Tuning an antibody against dihydrodipicolinate reductase

An arginine on one strand of dihydrodipicolinate reductase from Paracoccaceae sits where both chains of a designed antibody Fv meet it, surrounded by their tyrosines and acidic side chains. Elsewhere in the site, the target offers aromatic rings, leucines and more arginines. Every structure and binding effect described here comes from computation, and none has been measured in a lab.

Target sequence: MITAIFLSLMATSAAAQETLIKRSDFLSAVATNILEIRLLSLQLKVLDSGEITGKAFGRGVTGSWEWTDGFFCRSMTWGDRELEYNCQQVKKDGASLIFTSDKGTGRSATFYLRPETQ

Starting antibody: VH: QVQLVQSGAEVKKPGASVKVSCKASGYTFTYALINWMRQAPGQGLEWMGWIFTDAPHTTYADKFQGRVTFTLDTSISTAYMELSRLRSDDTAVYYCARALWIDLIAYDMDIWGQGTLVTVSS VL: DVVMTQSPLSLPVTLGQPASISCRSSQSLVHSDGNSKFHWYLQKPGQSPQLLIYEASNRDSGVPDRFSGSGSGTDFTLKISRVEAEDVGVYYCMQDVDYHGTFGQGTKLEIK

The two are predicted to dock like this:
């Protein structure tokens, strides 16, 4: 009994990560979720309209995105700062999305997919 | 040249407070988390927390919650760490380190201050 | 809190020999970017710590290519292909996957 449960947990943690190549797979992941990093007070909503909204450190985020050649390409403004246009590789890992800048060659940020309550 | 320069060594008695400064130069001060660490003599590194420099948002390690306060003076590109109710086991070298925060991405602690020895003795 | 456990804690090495340092996290859920929020620092004698490897496997600017990092999930390794005298110091692993950092205990590398 205990041994079977232990093996189950190990197998589950090893198998989850998937690179999202299709726009539709990306939208399926974000459509009903808020992207969140709680310790940074960071919440983003990525809309199928091509809009991004949210907050980081209590300041508003607005922006736009497109899916280009298998990448999430976005421009954003955070408060008074314009954030550089960047295309990002997206991986899904269970309840998280991992965005890796510069088409997967740069730094990563991991967002928790928090279901929207409505 | 990017650097963090910390205030000089301090000798304190138990029960006092100490305030260590960390002055940044060579980069945009408001684009970072400033982390604080300490290292007791002969011991390893211990993370104390960080402060975001553009809007003072702080995170403290549980061990220091209630005794440590991080503050800023952005007009002089300086972060401060104040530790209160000092005990002899707070004797350590205290370090600040920046982690850039650009485009909603947190980077690593790539630049460290030189350290500030705080000695707590009766 | 995530506990980071280094092995060995003391590492005497002959000059020119390889060295290997392991770090394990206490939580099986240190995952999603196993190689992106895990870092190695070197503190040389009398100096401040310096970033060596970021995000598990990327050398910081100016770090010699004899240093390499690897690992994912909960198990990470730092390797030095040929130890030089300047490599003496204490090596710390560190994680900040949830922006709440913890360090390993340190591995003191010495020339024997």
């Amino acid at each position: 009994m205990i041994t079977a449960i232990f093996l189950s947990l190990m197998a589950t943690s090893a198998a989850a990560q998937e690179t999202l190549i299709k726009r539709s797979d990306f939208l399926s992941a974000v459509a009903t979720n808020i992207l969140e990093i709680r310790l940074l007070s960071l919440q983003l909503k990525v809309l199928d309209s091509g809009e991004i909204t949210g907050k980081a450190f209590g300041r508003g985020v607005t922006g736009s995105w497109e899916w280009t050649d298998g990448f999430f390409c976005r421009s954003m403004t955070w408060g008074d700062r314009e954030l550089e246009y960047n295309c990002q590789q997206v991986k899904k890992d269970g309840a998280s999305l991992i965005f890796t800048s510069d088409k997967g060659t740069g730094r990563s940020a991991t967002f928790y997919l928090r279901p929207e309550t409505q | 040249q990017v650097q963090l320069v910390q205030s000089g060594a301090e000798v304190k008695k138990p029960g006092a407070s100490v305030k260590v400064s960390c002055k940044a130069s060579g980069y945009t001060f408001t684009y970072a988390l400033i982390n604080w660490m300490r290292q007791a003599p002969g011991q390893g590194l211990e993370w104390m927390g960080w402060i975001f420099t553009d809007a003072p948002h702080t995170t403290y390690a549980d061990k220091f919650q209630g005794r440590v306060t991080f503050t800023l003076d952005t007009s002089i590109s300086t972060a401060y760490m104040e530790l209160s109710r000092l005990r002899s086991d707070d004797t350590a070298v205290y370090y600040c380190a920046r982690a850039l925060w650009i485009d909603l991405i947190a980077y690593d602690m790539d630049i460290w201050g030189q350290g500030t020895l705080v000695t707590v003795s009766s | 809190d995530v506990v980071m456990t280094q092995s060995p804690l003391s590492l005497p090495v002959t000059l020119g020999q390889p060295a290997s340092i392991s770090c394990r996290s206490s939580q099986s859920l240190v995952h999603s970017d196993g190689n992106s929020k895990f870092h190695w620092y070197l503190q040389k004698p009398g100096q401040s710590p310096q970033l060596l490897i970021y995000e598990a496997s990327n050398r910081d600017s100016g770090v010699p290519d004899r240093f390499s990092g690897s690992g994912s999930g909960t198990d990470f390794t730092l390797k030095i292909s040929r130890v030089e005298a300047e490599d003496v110091g204490v090596y710390y692993c560190m994680q900040d996957v949830d922006y709440h950092g913890t360090f390993g205990q340190g591995t003191k590398l010495e020339i024997k």

Numbering runs sequentially along each chain, without an antibody numbering scheme, and that arginine is the target's R107. Each candidate is built from and compared with the parent sequence, meaning the best design so far.

True or false: with heavy-chain H57K+I105F, the antibody no longer binds as well as the parent sequence. True, it is predicted to bind far less well. In the parent, heavy-chain H57 hydrogen-bonds to the target's L39 backbone and rests against its F57, while heavy-chain I105 only grazes target S101 and R107. The candidate has no reliable modelled position on the target, and neither swap can be blamed alone.

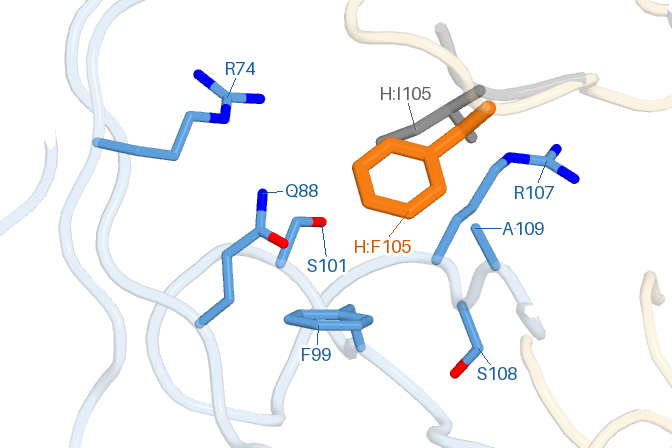
Heavy-chain I105F near target S101, R107 and S108, with the old side chain in gray, the new one in orange and target residues in blue. Throughout, dashed lines are the polar contacts of just the one model drawn; the text goes by what most predictions agree on, which may be fewer bonds.

Would you keep heavy-chain H57F or drop it? Keep it; predicted binding improves. Phenylalanine gives up the hydrogen bond to the target's L39 backbone, but stays against target F57 and adds contact with target S41. A nonpolar ring may suit these loops well enough to repay the lost bond. This candidate becomes the parent sequence.

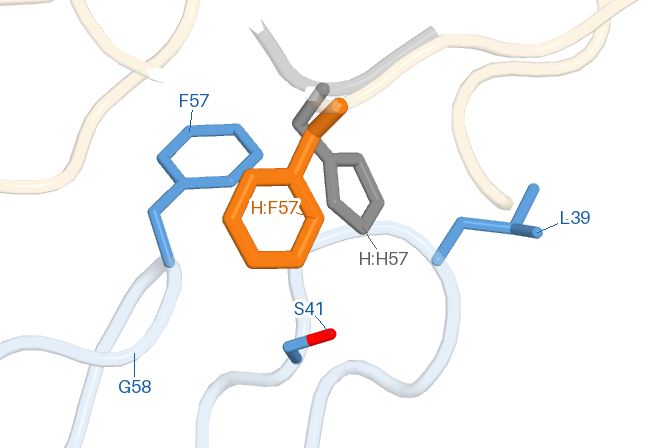
Heavy-chain H57F beside target L39, S41 and F57.

Does heavy-chain Y107N leave binding unchanged? No, predicted binding falls sharply. The tyrosine lies against target R107, and with asparagine there the antibody cannot be placed with confidence. Aromatic rings make good partners for arginine's flat, charged end, and a short amide probably offers too little surface.

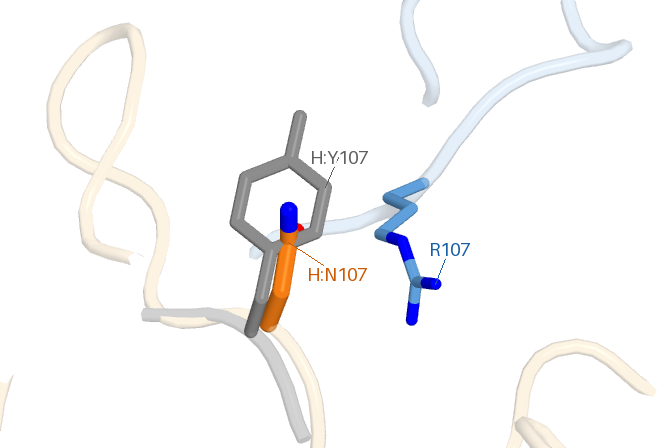
Heavy-chain Y107N beside target R107.

Before heavy-chain F57W goes on the order sheet, does it hurt binding? Yes, modelled binding suffers badly. Tryptophan touches target S41 and F57 as phenylalanine does, and adds a hydrogen bond to the target's F57 backbone. Farther off, heavy-chain D103 trades target L83 for a salt bridge with target R74, and heavy-chain L104 reaches target L42 and V61. The larger ring may shift the whole fit, but these contacts alone do not explain the loss.

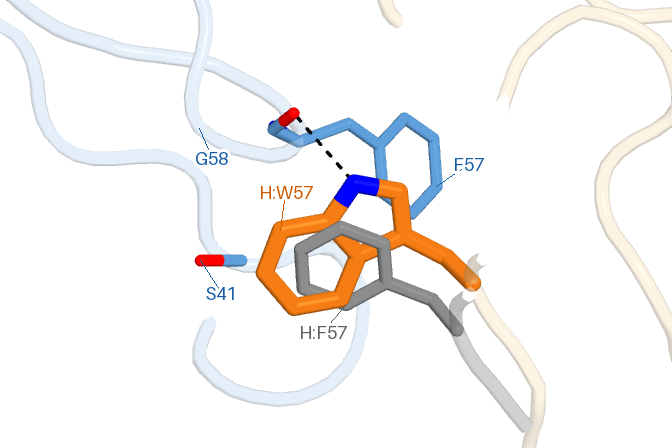
Heavy-chain F57W beside target S41, F57 and G58.

If we make heavy-chain D54Y, do we lose affinity? Yes, predicted affinity falls a long way. The aspartate in CDR-H2 forms salt bridges with target R59 and R81, plus a backbone hydrogen bond with R59. Tyrosine lies against the target's R59, W78 and R81 and hydrogen-bonds to its W78 and D80. Those new contacts apparently cannot replace a negative charge between the arginines.

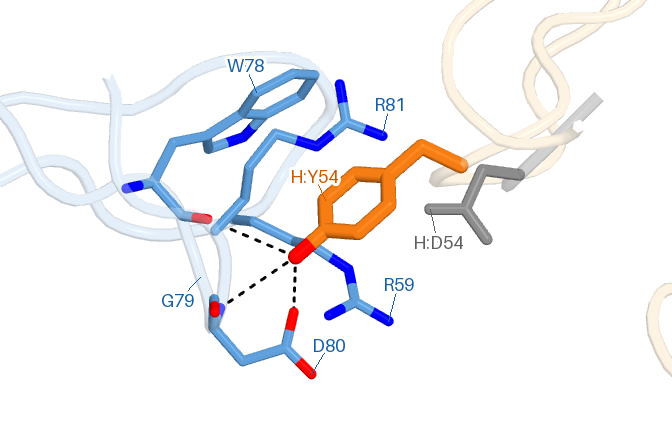
Heavy-chain D54Y among target R59, W78, D80 and R81.

True or false: heavy-chain W101S weakens binding relative to the parent sequence. True, and the predicted loss is large. This CDR-H3 tryptophan spans a hydrophobic patch made of target L40, F57 and W78. Serine is probably too small and polar to cover it, and no dependable bound arrangement emerges.

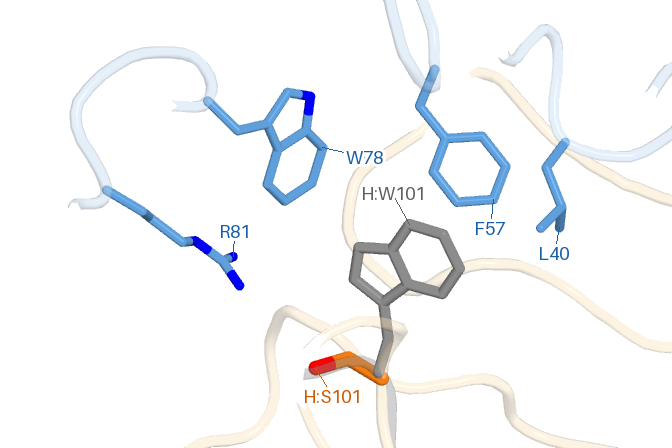
Heavy-chain W101S, overlaid on the parent's pose, near target L40, F57 and W78.

Would you keep heavy-chain L33F+D108E or drop it? Keep it; computed binding improves. Heavy-chain L33 touches target F57, and phenylalanine extends that contact to target L40. At heavy-chain position 108, glutamate preserves aspartate's salt bridge with target R107 on a longer arm. Fuller hydrophobic coverage or a more comfortable salt bridge could be responsible, but neither swap is tested alone. Both join the parent sequence.

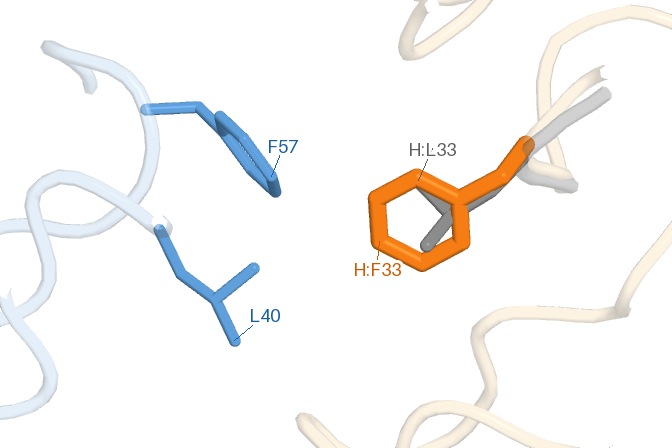
Heavy-chain L33F beside target L40 and F57.

Does light-chain Y54F leave binding unchanged? Yes, the prediction is about the same. Either ring at this framework position leans on target R107, which suggests that the hydroxyl contributes little. Light-chain H31 also picks up contact with target T110, to no clear benefit. The parent sequence keeps its tyrosine.

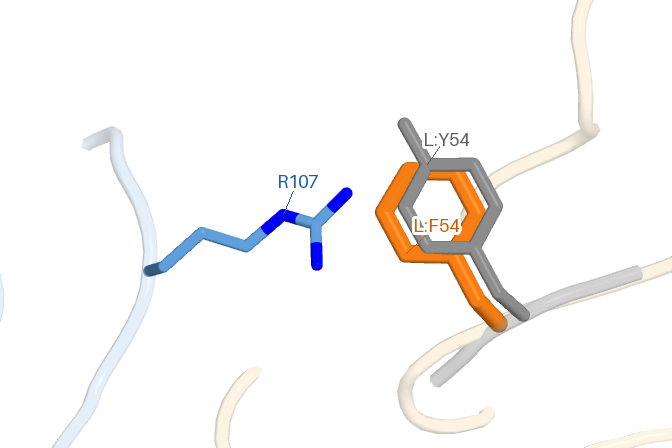
Light-chain Y54F beside target R107.

Before we order heavy-chain W101S+Y107K, does it hurt binding? Yes, predicted binding suffers severely. The swaps remove the tryptophan lying against target F57 and W78 and the tyrosine against target R107, leaving no trustworthy model of the complex. Lysine may be repelled by the arginine, but W101S is already very damaging alone in an earlier parent, so the lysine's share is unknown.

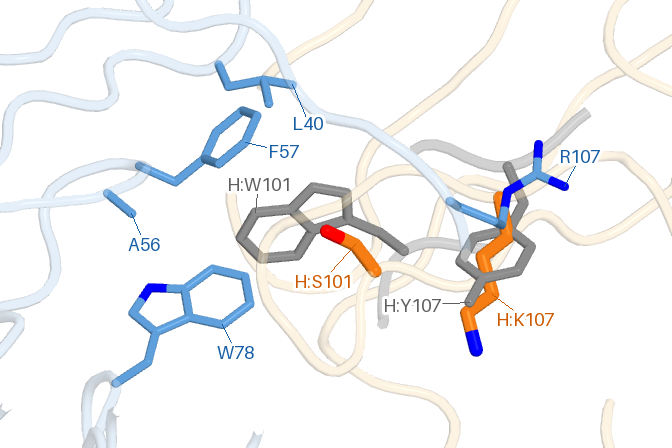
Heavy-chain W101S+Y107K with target L40, F57, W78 and R107.

If we make heavy-chain Y107D, do we lose affinity? Yes, computed affinity drops steeply. Aspartate stays in contact with target R107 and even forms a salt bridge with it. Some contacts appear elsewhere, including heavy-chain W50 with target L39, but heavy-chain T30 loses its backbone hydrogen bond with target R81 and heavy-chain D103 leaves target L83. With heavy-chain E108 and light-chain E55 already supplying negative charge, the arginine probably gains more from a ring than from another acid.

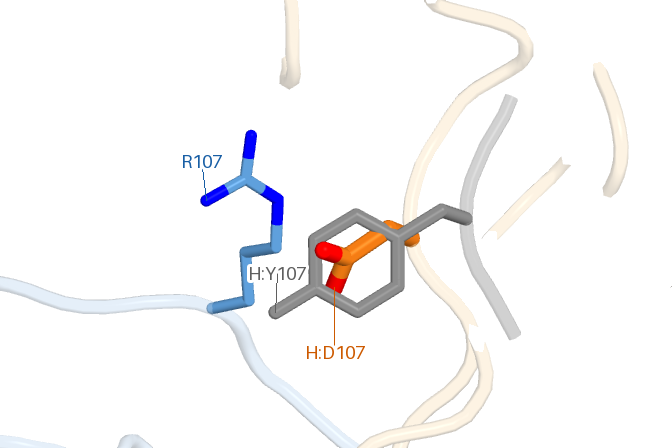
Heavy-chain Y107D beside target R107.

True or false: with heavy-chain T30E+I105W, binding falls short of the parent sequence. True, it is expected to be much weaker. Threonine's backbone hydrogen bond with target R81 disappears, and glutamate finds no lasting partner. Where isoleucine touches target R107, tryptophan instead reaches target Q88, S101, S108 and A109. Among other shifts, heavy-chain D54 loses its salt bridge with target R81 and its backbone hydrogen bond with target R59. That disruption may explain the result, though either swap could cause it.

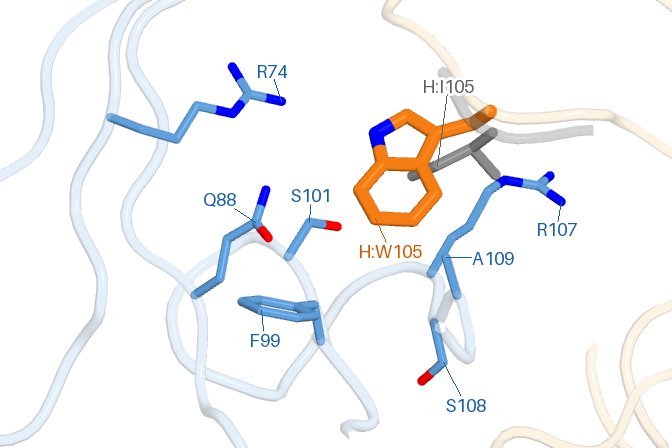
Heavy-chain I105W among target Q88, S101, R107, S108 and A109.

Would you keep light-chain H100L or drop it? Keep it; modelled binding gets stronger. The histidine in CDR-L3 has no consistent contact with the target, whereas leucine settles against target L39. Pairing these nonpolar side chains plausibly extends the hydrophobic part of the interface. The swap is carried into the parent sequence.

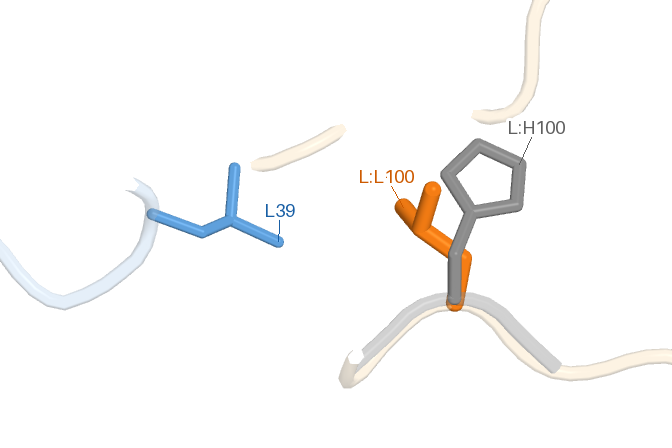
Light-chain H100L beside target L39.

Does heavy-chain F57H leave binding unchanged? Yes, predicted binding is roughly level. Restoring histidine gives up contact with target S41, recovers the hydrogen bond to the target's L39 backbone and keeps contact with target F57. Phenylalanine's earlier advantage may therefore depend on the surrounding sequence, though the contacts do not show why. It stays in the parent.

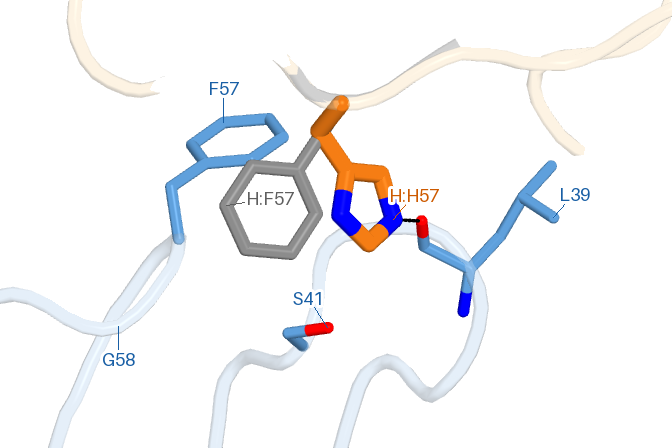
Heavy-chain F57H beside target L39, S41 and F57.

Before light-chain D33N goes on the order sheet, does it hurt binding? No, it is predicted to be essentially neutral. The aspartate in CDR-L1 forms a salt bridge with target K91, while asparagine makes no persistent contact. Salt bridges exposed to water often contribute little, which may be the case here. The parent sequence stays as it is.

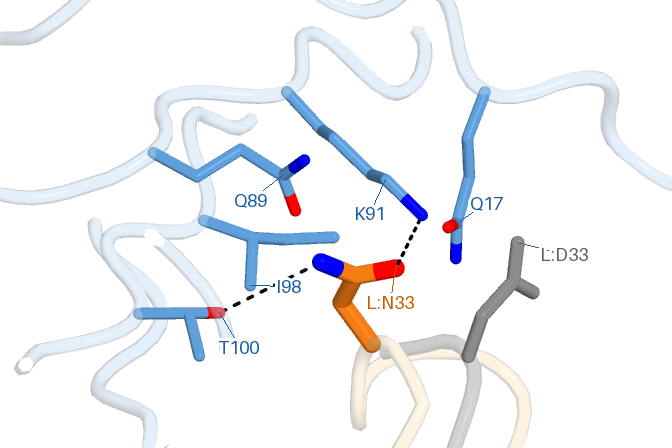
Light-chain D33N near target Q17, K91 and I98.

If we make heavy-chain D103K, do we lose affinity? Yes, predicted affinity falls drastically. The aspartate rests against target L83, and the lysine candidate finds no convincing placement. That contact alone does not explain so large an effect, but target R74 and R107 are nearby and could repel a new positive charge.

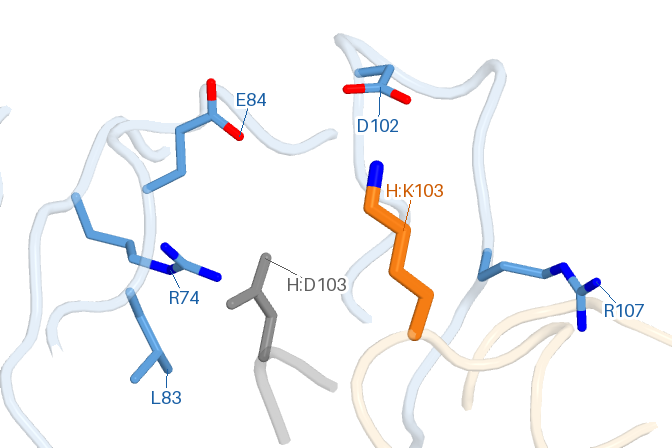
Heavy-chain D103K, overlaid on the parent's pose, near target R74, L83 and R107.

True or false: heavy-chain F52Y binds less well than the parent sequence. True, predicted binding is weaker. Phenylalanine touches target F57 and W78, while tyrosine keeps only the former, and heavy-chain L104 also loses touch with target M76. The added hydroxyl may be awkward to fit into this hydrophobic patch.

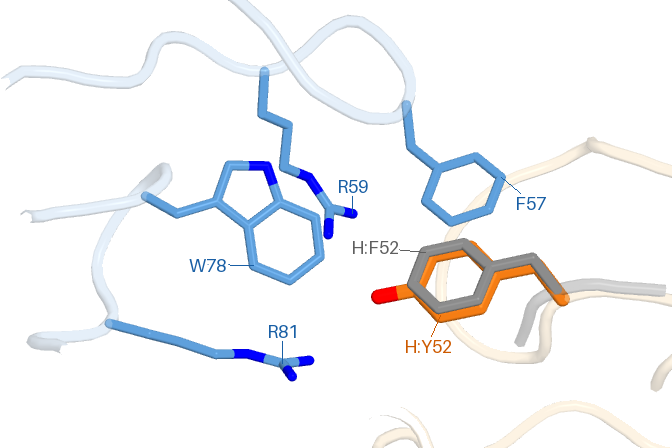
Heavy-chain F52Y among target F57, R59, W78 and R81.

Would you keep heavy-chain L104R or drop it? Drop it; computed binding is far worse. Leucine nestles against target M76 and L83, and with arginine the bound position becomes uncertain. Pushing a long, positively charged side chain onto a nonpolar surface near target R107 is the likely problem.

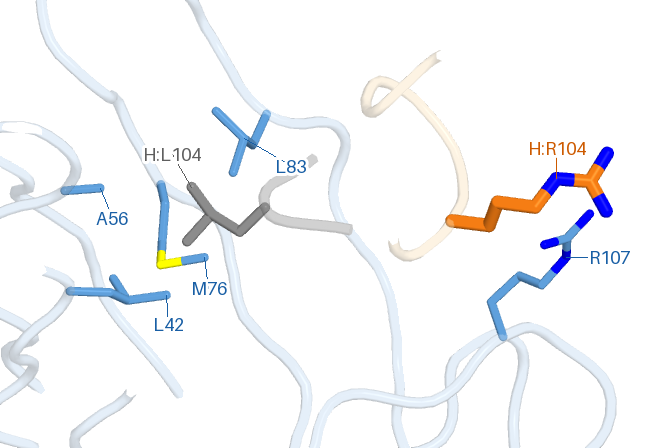
Heavy-chain L104R, overlaid on the parent's pose, near target M76, L83 and R107.

The best design in the series carries heavy-chain L33F+H57F+D108E and light-chain H100L. It is predicted to bind far better than the starting antibody, and its interface is modelled with confidence.

Final antibody: VH: QVQLVQSGAEVKKPGASVKVSCKASGYTFTYAFINWMRQAPGQGLEWMGWIFTDAPFTTYADKFQGRVTFTLDTSISTAYMELSRLRSDDTAVYYCARALWIDLIAYEMDIWGQGTLVTVSS VL: DVVMTQSPLSLPVTLGQPASISCRSSQSLVHSDGNSKFHWYLQKPGQSPQLLIYEASNRDSGVPDRFSGSGSGTDFTLKISRVEAEDVGVYYCMQDVDYLGTFGQGTKLEIK

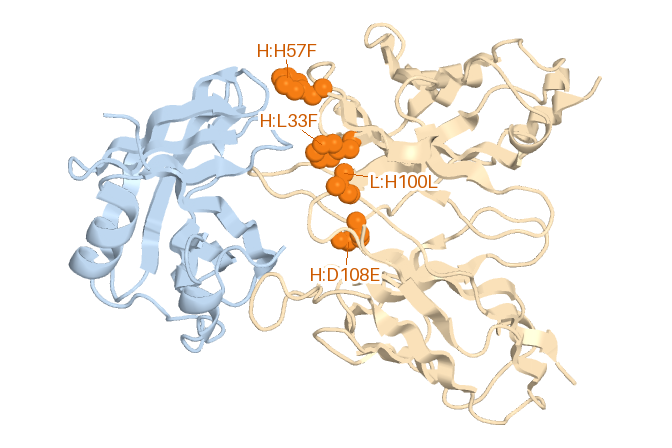
The whole final complex, with the target in pale blue, the antibody in pale orange and side chains that differ from the start as orange spheres.

So what does this target want from a binder? The predictions favor broad hydrophobic coverage of its L39, L40, F57 and W78. Heavy-chain W101 and F52 supply aromatic rings there, joined by heavy-chain W50 and F33, while light-chain L100 adds a nonpolar partner for target L39. Heavy-chain L104 does the same for target M76 and L83. At heavy-chain position 57, phenylalanine and histidine fare about equally in the final sequence.

Around the target's arginines, the predictions favor acids and rings in particular places. Heavy-chain D54 pairs with target R59 and R81. Target R107 takes its negative charge from heavy-chain E108 and light-chain E55, and appears to need the ring of heavy-chain Y107 as well. There is more freedom at light-chain position 54, which accepts phenylalanine, and light-chain position 33, which accepts asparagine.

On the heavy chain, the predictions argue against positive charge at 103 or 104, small polar replacements for the rings at 101 and 107, tyrosine at 52 or 54, and tryptophan at 57, even when such a swap adds a hydrogen bond or a salt bridge.